# Designing a nanobody against a nuclear transport factor 2 family protein

How does a binder grip a surface that offers little side chain to hold? This site, on a nuclear transport factor 2 family protein from Steroidobacteraceae, centres on a helix rich in glycine and alanine, flanked by strands and loops bearing aromatic and charged residues. All structures and binding effects described here are computed rather than measured.

Target: MQGNSQISAVVDRYFEGLYKGDVDLLRSVFHPQAQLFGEVRGKPYHNTLDGYLTAVAGRPSPHAKAEPFEMQLLSVEVVNQVASVRARCPMLGLIYIDFLSLANDGTGWRIVNKTFTHVDA

Starting nanobody: QVQLQESGGGLVQAGGSLRLSCAASGSISSIYAMGWYRQAPGKQRELVAVISEYGIYYADSVKGRFTISRDNAKNTVYLQMDSLRPEDTAVYYCNALSDAYAGDQYWGQGTQVTVSS

Computed backbone of the complex, before any changes:
């Protein structure tokens, strides 16, 4: 059973995609129909994958701003072909807490939902 | 509200060029980024290019062949498409995002680009 190692690999690519602002890498780890919900500075957030990738493409990445890479996997829970991940992603002036839902439909593990907020340091 | 109007699509032979335009009107002062997506029949919509005050992004499949630019006086974004290939055939959609975090997305109705071999 390699579910946890496969999910960790997906999350590592997600972290790299966030850090580098790599739209193609991020697209590769998300399901095309993924939804993103959360809040930023007290305002509700919602995007489809396309809107999210447009925003990533339109901003300087943490790498371009010479920020340290500090993304951390906090927990992984796997039940059969679904999983839940919590991650801590300090970037661009905020400390994001990501709740990622993943599923494997036989073609690989993909993020199907990202729900997130941010915390103070 | 923001309205987006595409133009410039059409039929062209492989190796040819087209220039797409996307004019924005309405509440445009808060637009964070504008860009182009494309969708071929039976395929997922893909991001082609984005322009914002911070920079420009291109998909790997179009780098070196497509150029995005913006005329702020006209609130218009252009996609110059050179060295066109049959695989560039798609409906091209203009997209605008009003805020990087919690913004509305706006879409044009699309313009067809057909590249014949």
């Amino acid at each position: 059973m390699q579910g946890n190692s496969q999910i960790s690999a997906v999350v590592d690519r997600y972290f790299e995609g966030l850090y580098k602002g790599d739209v193609d890498l991020l697209r590769s780890v998300f399901h095309p129909q993924a939804q993103l919900f959360g809040e930023v500075r007290g305002k509700p957030y919602h995007n489809t994958l396309d809107g999210y990738l447009t925003a990533v493409a339109g901003r300087p990445s943490p790498h371009a701003k010479a920020e340290p890479f500090e993304m951390q996997l906090l927990s992984v829970e796997v039940v059969n072909q679904v999983a839940s991940v919590r991650a801590r992603c300090p970037m661009l002036g905020l400390i994001y807490i990501d709740f990622l839902s993943l599923a494997n439909d036989g073609t690989g593990w993909r993020i199907v939902n990202k729900t997130f907020t941010h915390v103070d340091a | 509200q923001v309205q987006l109007q595409e133009s410039g699509g059409g039929l062209v032979q492989a190796g040819g060029s087209l220039r797409l335009s996307c004019a924005a009107s309405g509440s445009i002062s808060s637009i964070y980024a504008m860009g182009w997506y494309r969708q071929a029949p039976g395929k997922q919509r893909e991001l082609v290019a984005v322009i914002s005050e911070y920079g420009i992004y291109y998909a790997d499949s179009v780098k070196g062949r497509f150029t995005i630019s913006r005329d702020n006086a006209k609130n218009t974004v252009y996609l110059q498409m050179d060295s066109l290939r049959p695989e560039d055939t798609a409906v091209y959609y203009c997209n605008a995002l009003s805020d990087a975090y919690a913004g509305d997305q706006y879409w044009g109705q699309g313009t067809q680009v057909t590249v014949s071999s």

Numbering runs sequentially along each chain, without an antibody scheme. Initially, the binder's framework and all three CDRs meet the target helix around Asp50 to Gly58, while CDR3 also reaches target strand residues Val40 and Tyr45. Every mutation is in the binder, and each variant is made from the running best and compared with it.

## Variant 1

With p.Tyr57Asn, p.Leu97Phe and p.Tyr101Asp, the variant ranks far lower than the start. Originally, binder Tyr57 covers target Val23 and Ala57, binder Leu97 meets target Thr54 and Ala55, and binder Tyr101 lies against target Val40 and Tyr45. No reliable complex is predicted, and the loss cannot be assigned to one mutation.

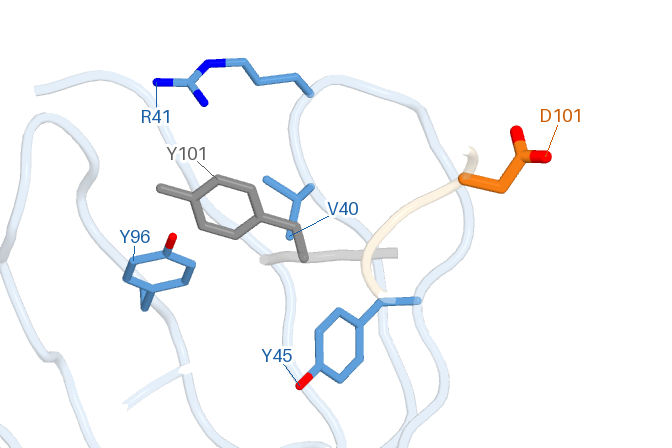
Binder p.Tyr101Asp laid onto the earlier pose, with the old side chain gray, the new one orange, and target Val40, Arg41, Tyr45 and Tyr96 blue. Here and below, any dashes link polar atoms that lie close in one sampled model; the text follows the consensus of the predictions, so the two can differ.

## Variant 2

Combining p.Ser52His, p.Tyr57Phe and p.Tyr101Phe scores far below the start. Binder Ser52, in CDR2, originally hydrogen-bonds to the backbone of target Gly58. Histidine may crowd that close approach, and both tyrosines lose their hydroxyls, but the modelled placement is too uncertain to show what matters.

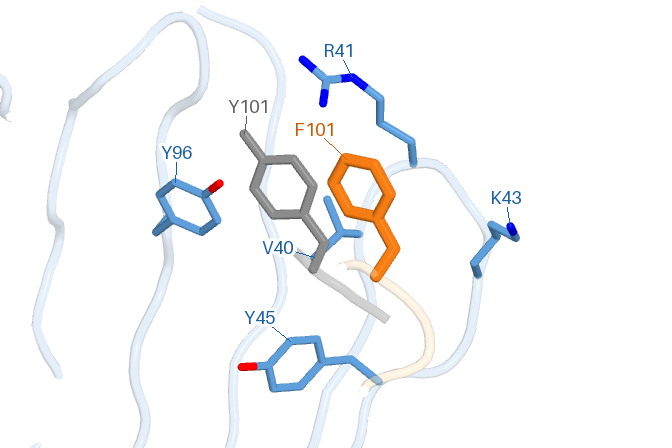
Binder p.Tyr101Phe with target Val40, Arg41, Lys43 and Tyr45.

## Variant 3

The set p.Tyr57Arg, p.Leu97Asn and p.Tyr101Phe also ranks far lower, leaving the start as the running best. Charged and polar groups replace two side chains that cover largely nonpolar target surface. That is a plausible cost, although there is no dependable arrangement to inspect.

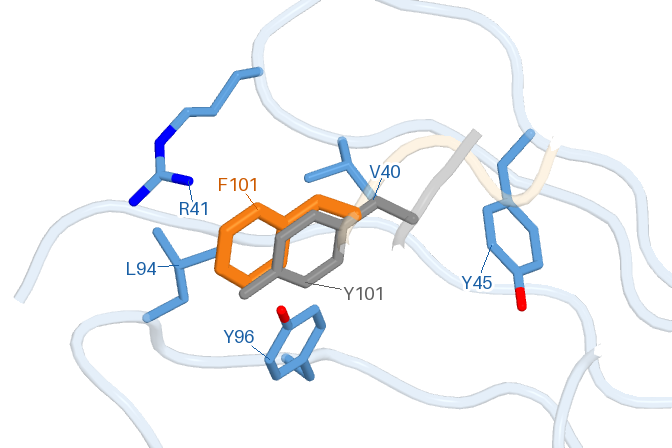
Binder p.Tyr101Phe with target Val40, Tyr45, Leu94 and Tyr96.

## Variant 4

Together, p.Tyr32Ile, p.Tyr54Trp and p.Tyr57Phe score below the start. The tryptophan extends CDR2's contact from target Pro60 to Gly58 and Arg59. However, the isoleucine in CDR1 gives up the tyrosine's backbone hydrogen bond and packing with target Gly58, and binder Tyr101 leaves target Tyr45. Broader coverage apparently fails to offset the other changes.

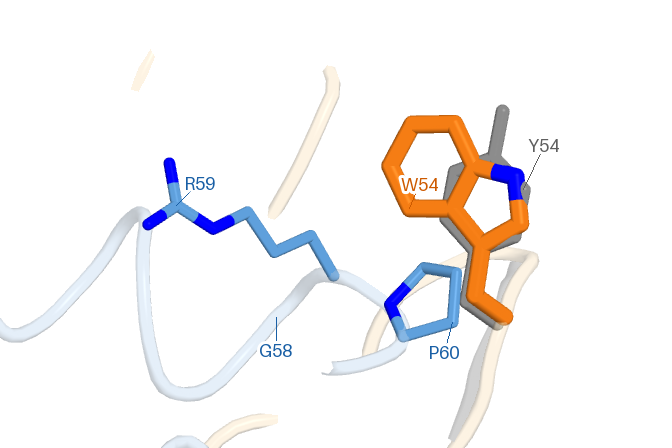
Binder p.Tyr54Trp with target Gly58, Arg59 and Pro60.

## Variant 5

Carrying p.Tyr32Phe, p.Gly55Val and p.Tyr101Asp, this variant ranks higher and becomes the running best. Binder Phe32 loses the hydrogen bond to target Gly58 but rests against it and Arg59. Binder Val55 covers target Gly58, Arg59 and Pro60, where glycine makes no lasting contact. In CDR3, Asp101 stays against target Val40 and trades contact with target Tyr45 for a salt bridge to Arg41.

Both added packing and charge pairing may contribute. The same aspartate appears in variant 1, so a poor combination need not condemn each of its members.

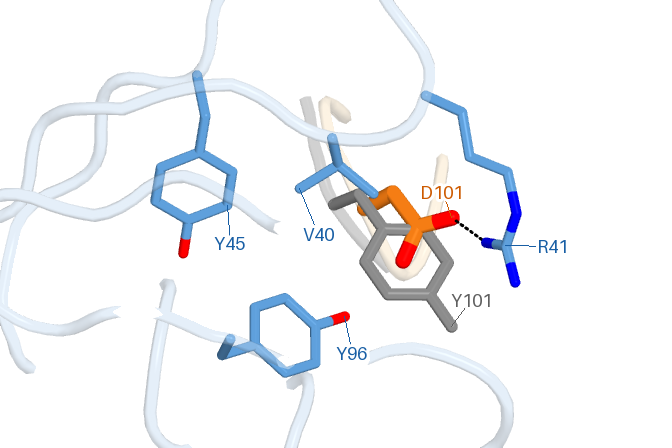
Binder p.Tyr101Asp with target Val40, Arg41 and Tyr45.

## Variant 6

Adding p.Ala59Trp, p.Asn95Glu and p.Ala100Leu gives a design that scores below the running best. The tryptophan only grazes target Asp24, and the leucine finds no stable partner. Binder Glu95 preserves the hydrogen bond to target Thr54, but may pay for bringing a charge against a neutral residue. Binder Leu47 also loses target Val23.

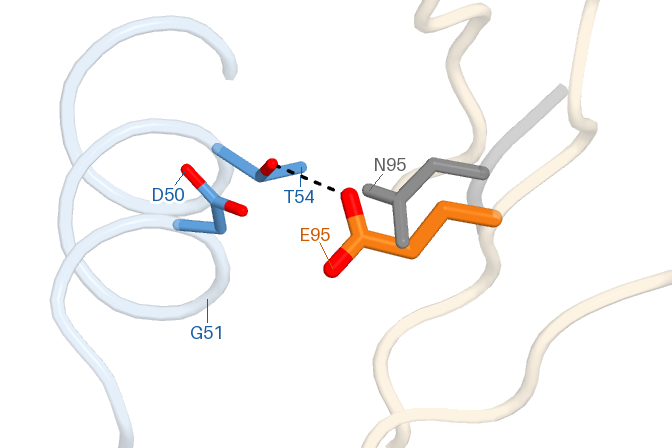
Binder p.Asn95Glu with target Asp50, Gly51 and Thr54.

## Variant 7

Alone, p.Tyr57Phe ranks lower. The CDR2 ring still covers target Val23 and Ala57, while binder Gln105 loses its packing against target Asn47. The tyrosine hydroxyl seems to matter, although the local contacts do not explain why.

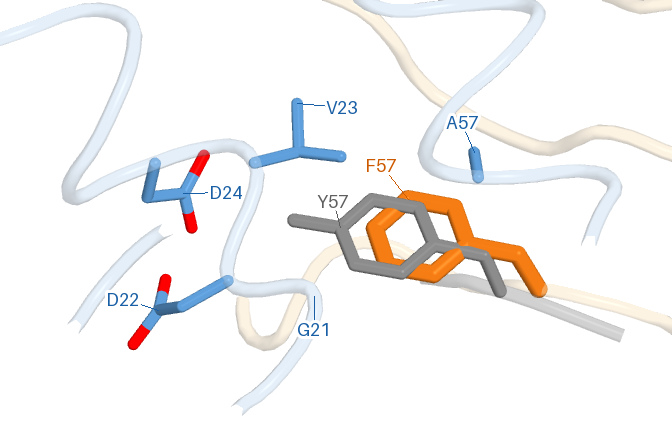
Binder p.Tyr57Phe with target Val23, Asp24 and Ala57.

## Variant 8

The single mutation p.Ala100Glu scores above the running best and is carried forward. Alanine at this CDR3 position merely brushes target Ala55, whereas the longer glutamate reaches target Arg59. Opposite charges plausibly favor this contact, though no salt bridge appears in this model. The uncharged leucine of variant 6 makes no such contact.

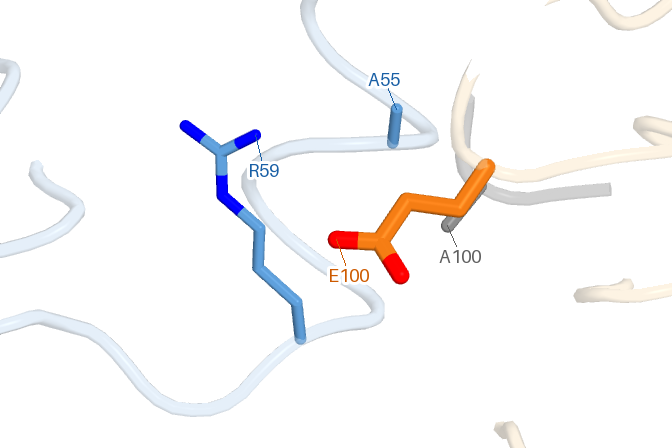
Binder p.Ala100Glu with target Ala55 and Arg59.

## Variant 9

With p.Ala102Thr, the design ranks about level with the running best, and the mutation is not kept. Threonine settles against target Lys43, replacing alanine's faint contacts with target Pro44 and Tyr45. A new contact does not necessarily improve predicted binding.

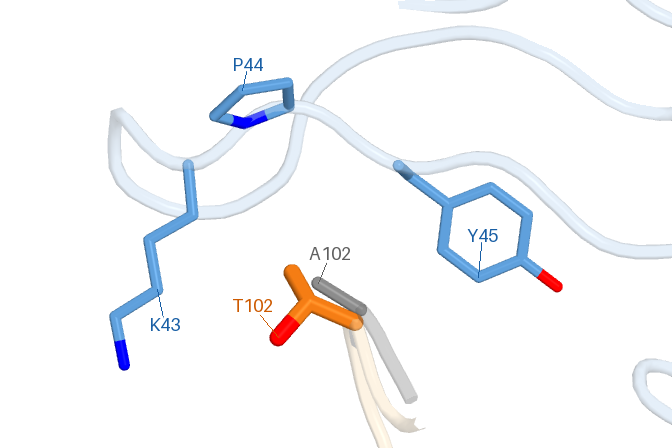
Binder p.Ala102Thr with target Lys43, Pro44 and Tyr45.

## Variant 10

The combination p.Tyr54Glu, p.Ala102Thr and p.Gln105Asn ranks higher, and all three enter the running best. Binder Glu54 retains the contact with target Pro60. Binder Thr102 meets target Lys43 and now forms a backbone-to-backbone hydrogen bond with target His46. The shorter Asn105 keeps a hydrogen bond to target Asn47 while releasing target Thr48 and Gly51.

Elsewhere, binder Tyr37 gains a bond to the backbone of target Thr54, a residue that binder Leu97 leaves. CDR3 may now sit better along the strand, but no mutation can take sole credit.

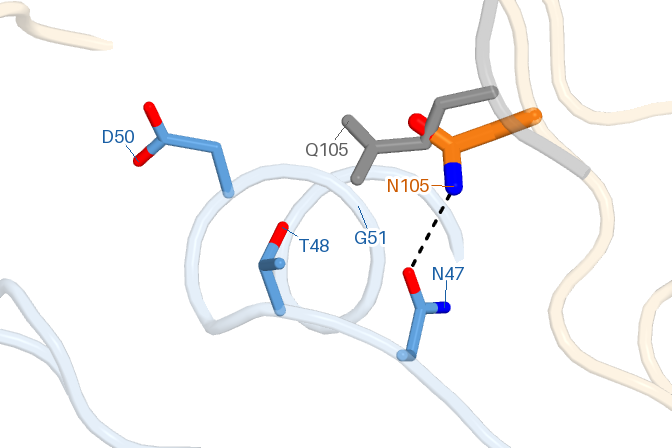
Binder p.Gln105Asn with target Asn47, Thr48 and Gly51.

## Variant 11

The p.Val50Asp variant scores far below the running best. Binder Val50, in CDR2, normally fits against target Thr54 and Ala57. No trustworthy complex emerges with aspartate, probably because a carboxylate here would have to shed water without gaining a positive partner.

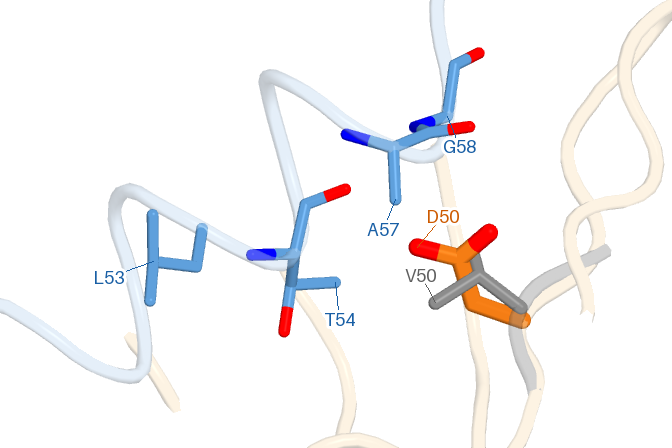
Binder p.Val50Asp laid onto the earlier pose, with target Leu53, Thr54, Ala57 and Gly58.

## Variant 12

At the same position, p.Val50Ser ranks lower. Serine loses target Thr54 and only skims target Ala57. Although binder Gln44 and Leu97 gain contacts, a small polar group seems unable to replace valine's nonpolar bulk against the helix.

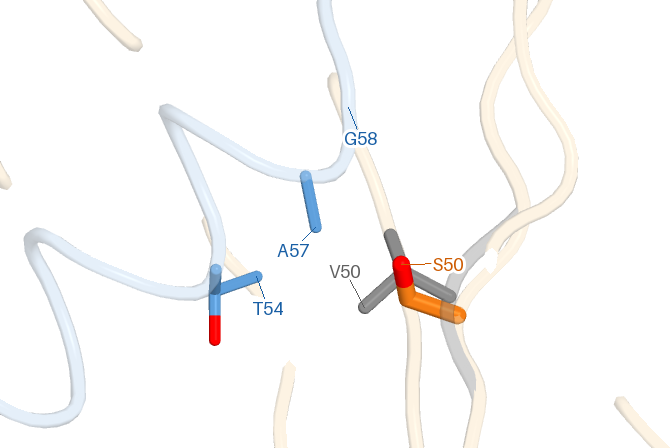
Binder p.Val50Ser with target Thr54, Ala57 and Gly58.

## Variant 13

With p.Tyr57Leu, the design scores below the running best. Leucine still reaches target Ala57, but both it and binder Leu47 lose target Val23. An aromatic ring appears better shaped to span this patch, though variant 7 suggests that the ring alone is insufficient.

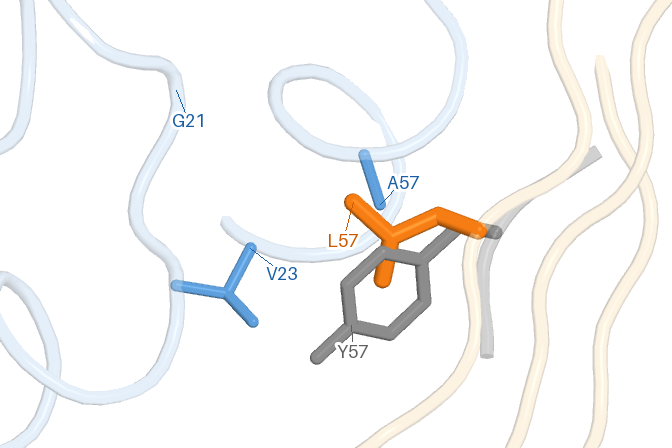
Binder p.Tyr57Leu with target Gly21, Val23 and Ala57.

## Variant 14

Together, p.Val50Leu, p.Asp101Glu and p.Asn105Glu rank far lower. Binder Leu50 and Glu101 keep their predecessors' contacts, including the salt bridge, while binder Glu105 shifts from target Asn47 to Thr48 and Gly51. The hydrogen bonds to the backbones of target Thr54 and His46 disappear, suggesting that one or more of the longer side chains disturbs the fit.

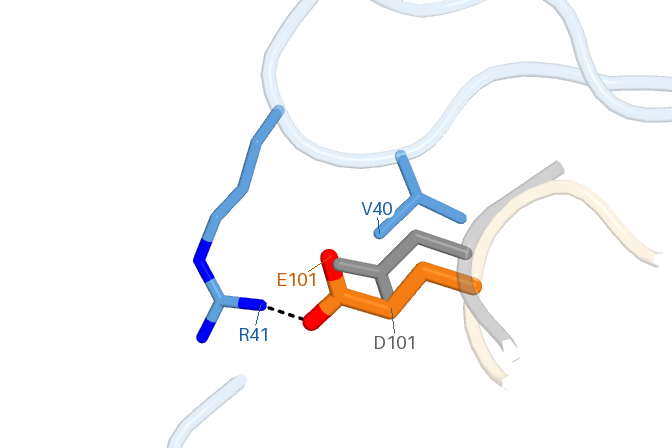
Binder p.Asp101Glu with target Val40 and Arg41.

## Variant 15

A variant with p.Tyr57Phe, p.Asp101Gly and p.Gly103Asp scores far below the running best. Binder Asp103 gains a hydrogen bond to target His46, but Gly101 gives up target Val40 and the salt bridge to target Arg41. Binder Asn105 also releases target Asn47. These losses probably add to the cost already seen for p.Tyr57Phe.

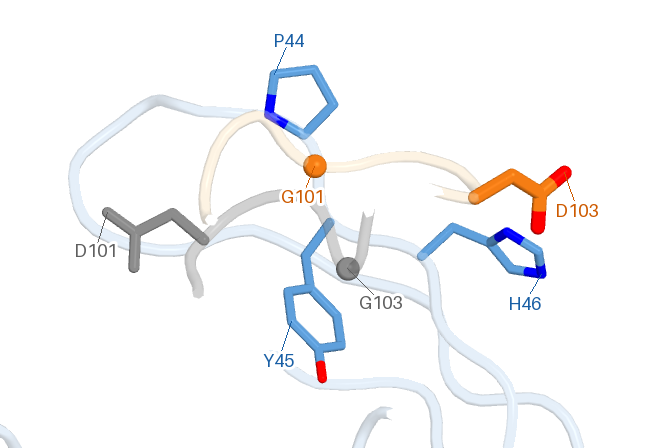
Binder p.Asp101Gly and p.Gly103Asp, the old binder laid onto the new pose, with target Pro44, Tyr45 and His46.

## Variant 16

On its own, p.Val50Leu ranks far lower. Leucine still touches target Thr54 and Ala57, yet binder Tyr37 and Thr102 lose their bonds to the target backbone, and binder Leu47 loses target Val23. One extra carbon may wedge the surfaces apart. The same losses occur in variant 14, whose outcome this mutation could account for.

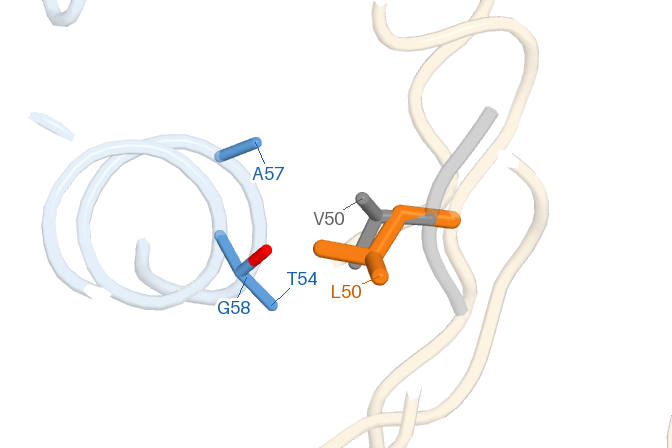
Binder p.Val50Leu with target Thr54, Ala57 and Gly58.

## Variant 17

The set p.Ala33Ser, p.Thr102Ile and p.Asn105Asp scores far below the running best. Serine, like alanine, hardly reaches target Thr54. Isoleucine keeps target Lys43 but loses the backbone bond to target His46. Aspartate, lacking asparagine's amide donor, no longer bonds to target Asn47. Binder Arg45 also loses its salt bridge to target Asp50, suggesting disruption beyond the mutated loops.

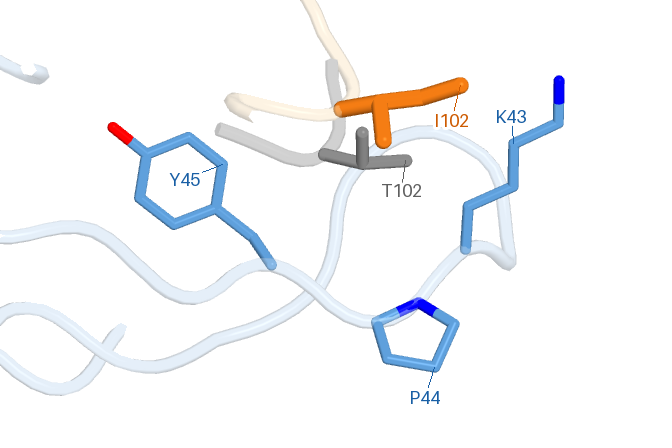
Binder p.Thr102Ile with target Lys43, Pro44 and Tyr45.

## The final design

Variant 10 is the overall best and ranks far higher than the start, with a confidently predicted interface. It carries p.Tyr32Phe, p.Tyr54Glu, p.Gly55Val, p.Ala100Glu, p.Tyr101Asp, p.Ala102Thr and p.Gln105Asn.

Final sequence: QVQLQESGGGLVQAGGSLRLSCAASGSISSIFAMGWYRQAPGKQRELVAVISEEVIYYADSVKGRFTISRDNAKNTVYLQMDSLRPEDTAVYYCNALSDEDTGDNYWGQGTQVTVSS

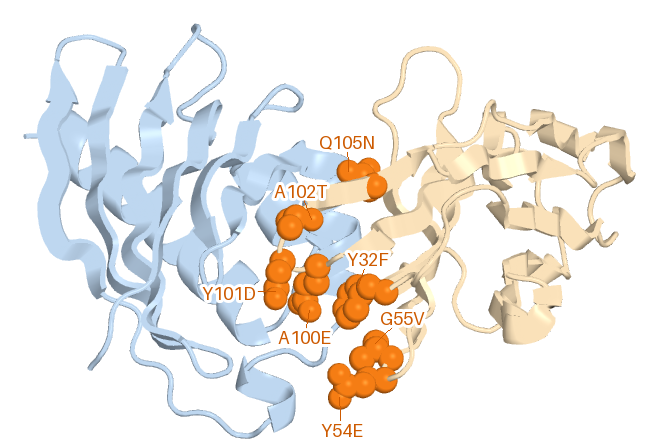
The final complex, target pale blue and binder pale orange, with side chains that differ from the start as orange spheres.

## What this target wants from a binder

At the centre, the predictions favor closely fitted nonpolar contact. Valine at binder position 50 suits target Thr54 and Ala57, and tyrosine at binder position 57 spans target Val23 and Ala57. Binder Phe32 and Val55 cover the helix end at target Gly58, while binder Tyr37, Ser52 and Asn95 supply hydrogen bonds along the helix.

Around this centre, the predictions favor complementary polar groups. In the final model, binder Glu100, Asp101 and Arg45 form salt bridges with target Arg59, Arg41 and Asp50, respectively. Binder Thr102 and Asn105 hold the strand at target His46 and Asn47. Among the retained mutations, only p.Ala100Glu shows a gain in isolation.

The predictions argue against a larger, polar or charged replacement for binder Val50, against phenylalanine or leucine in place of binder Tyr57, and against combinations that loosen CDR3 from the strand.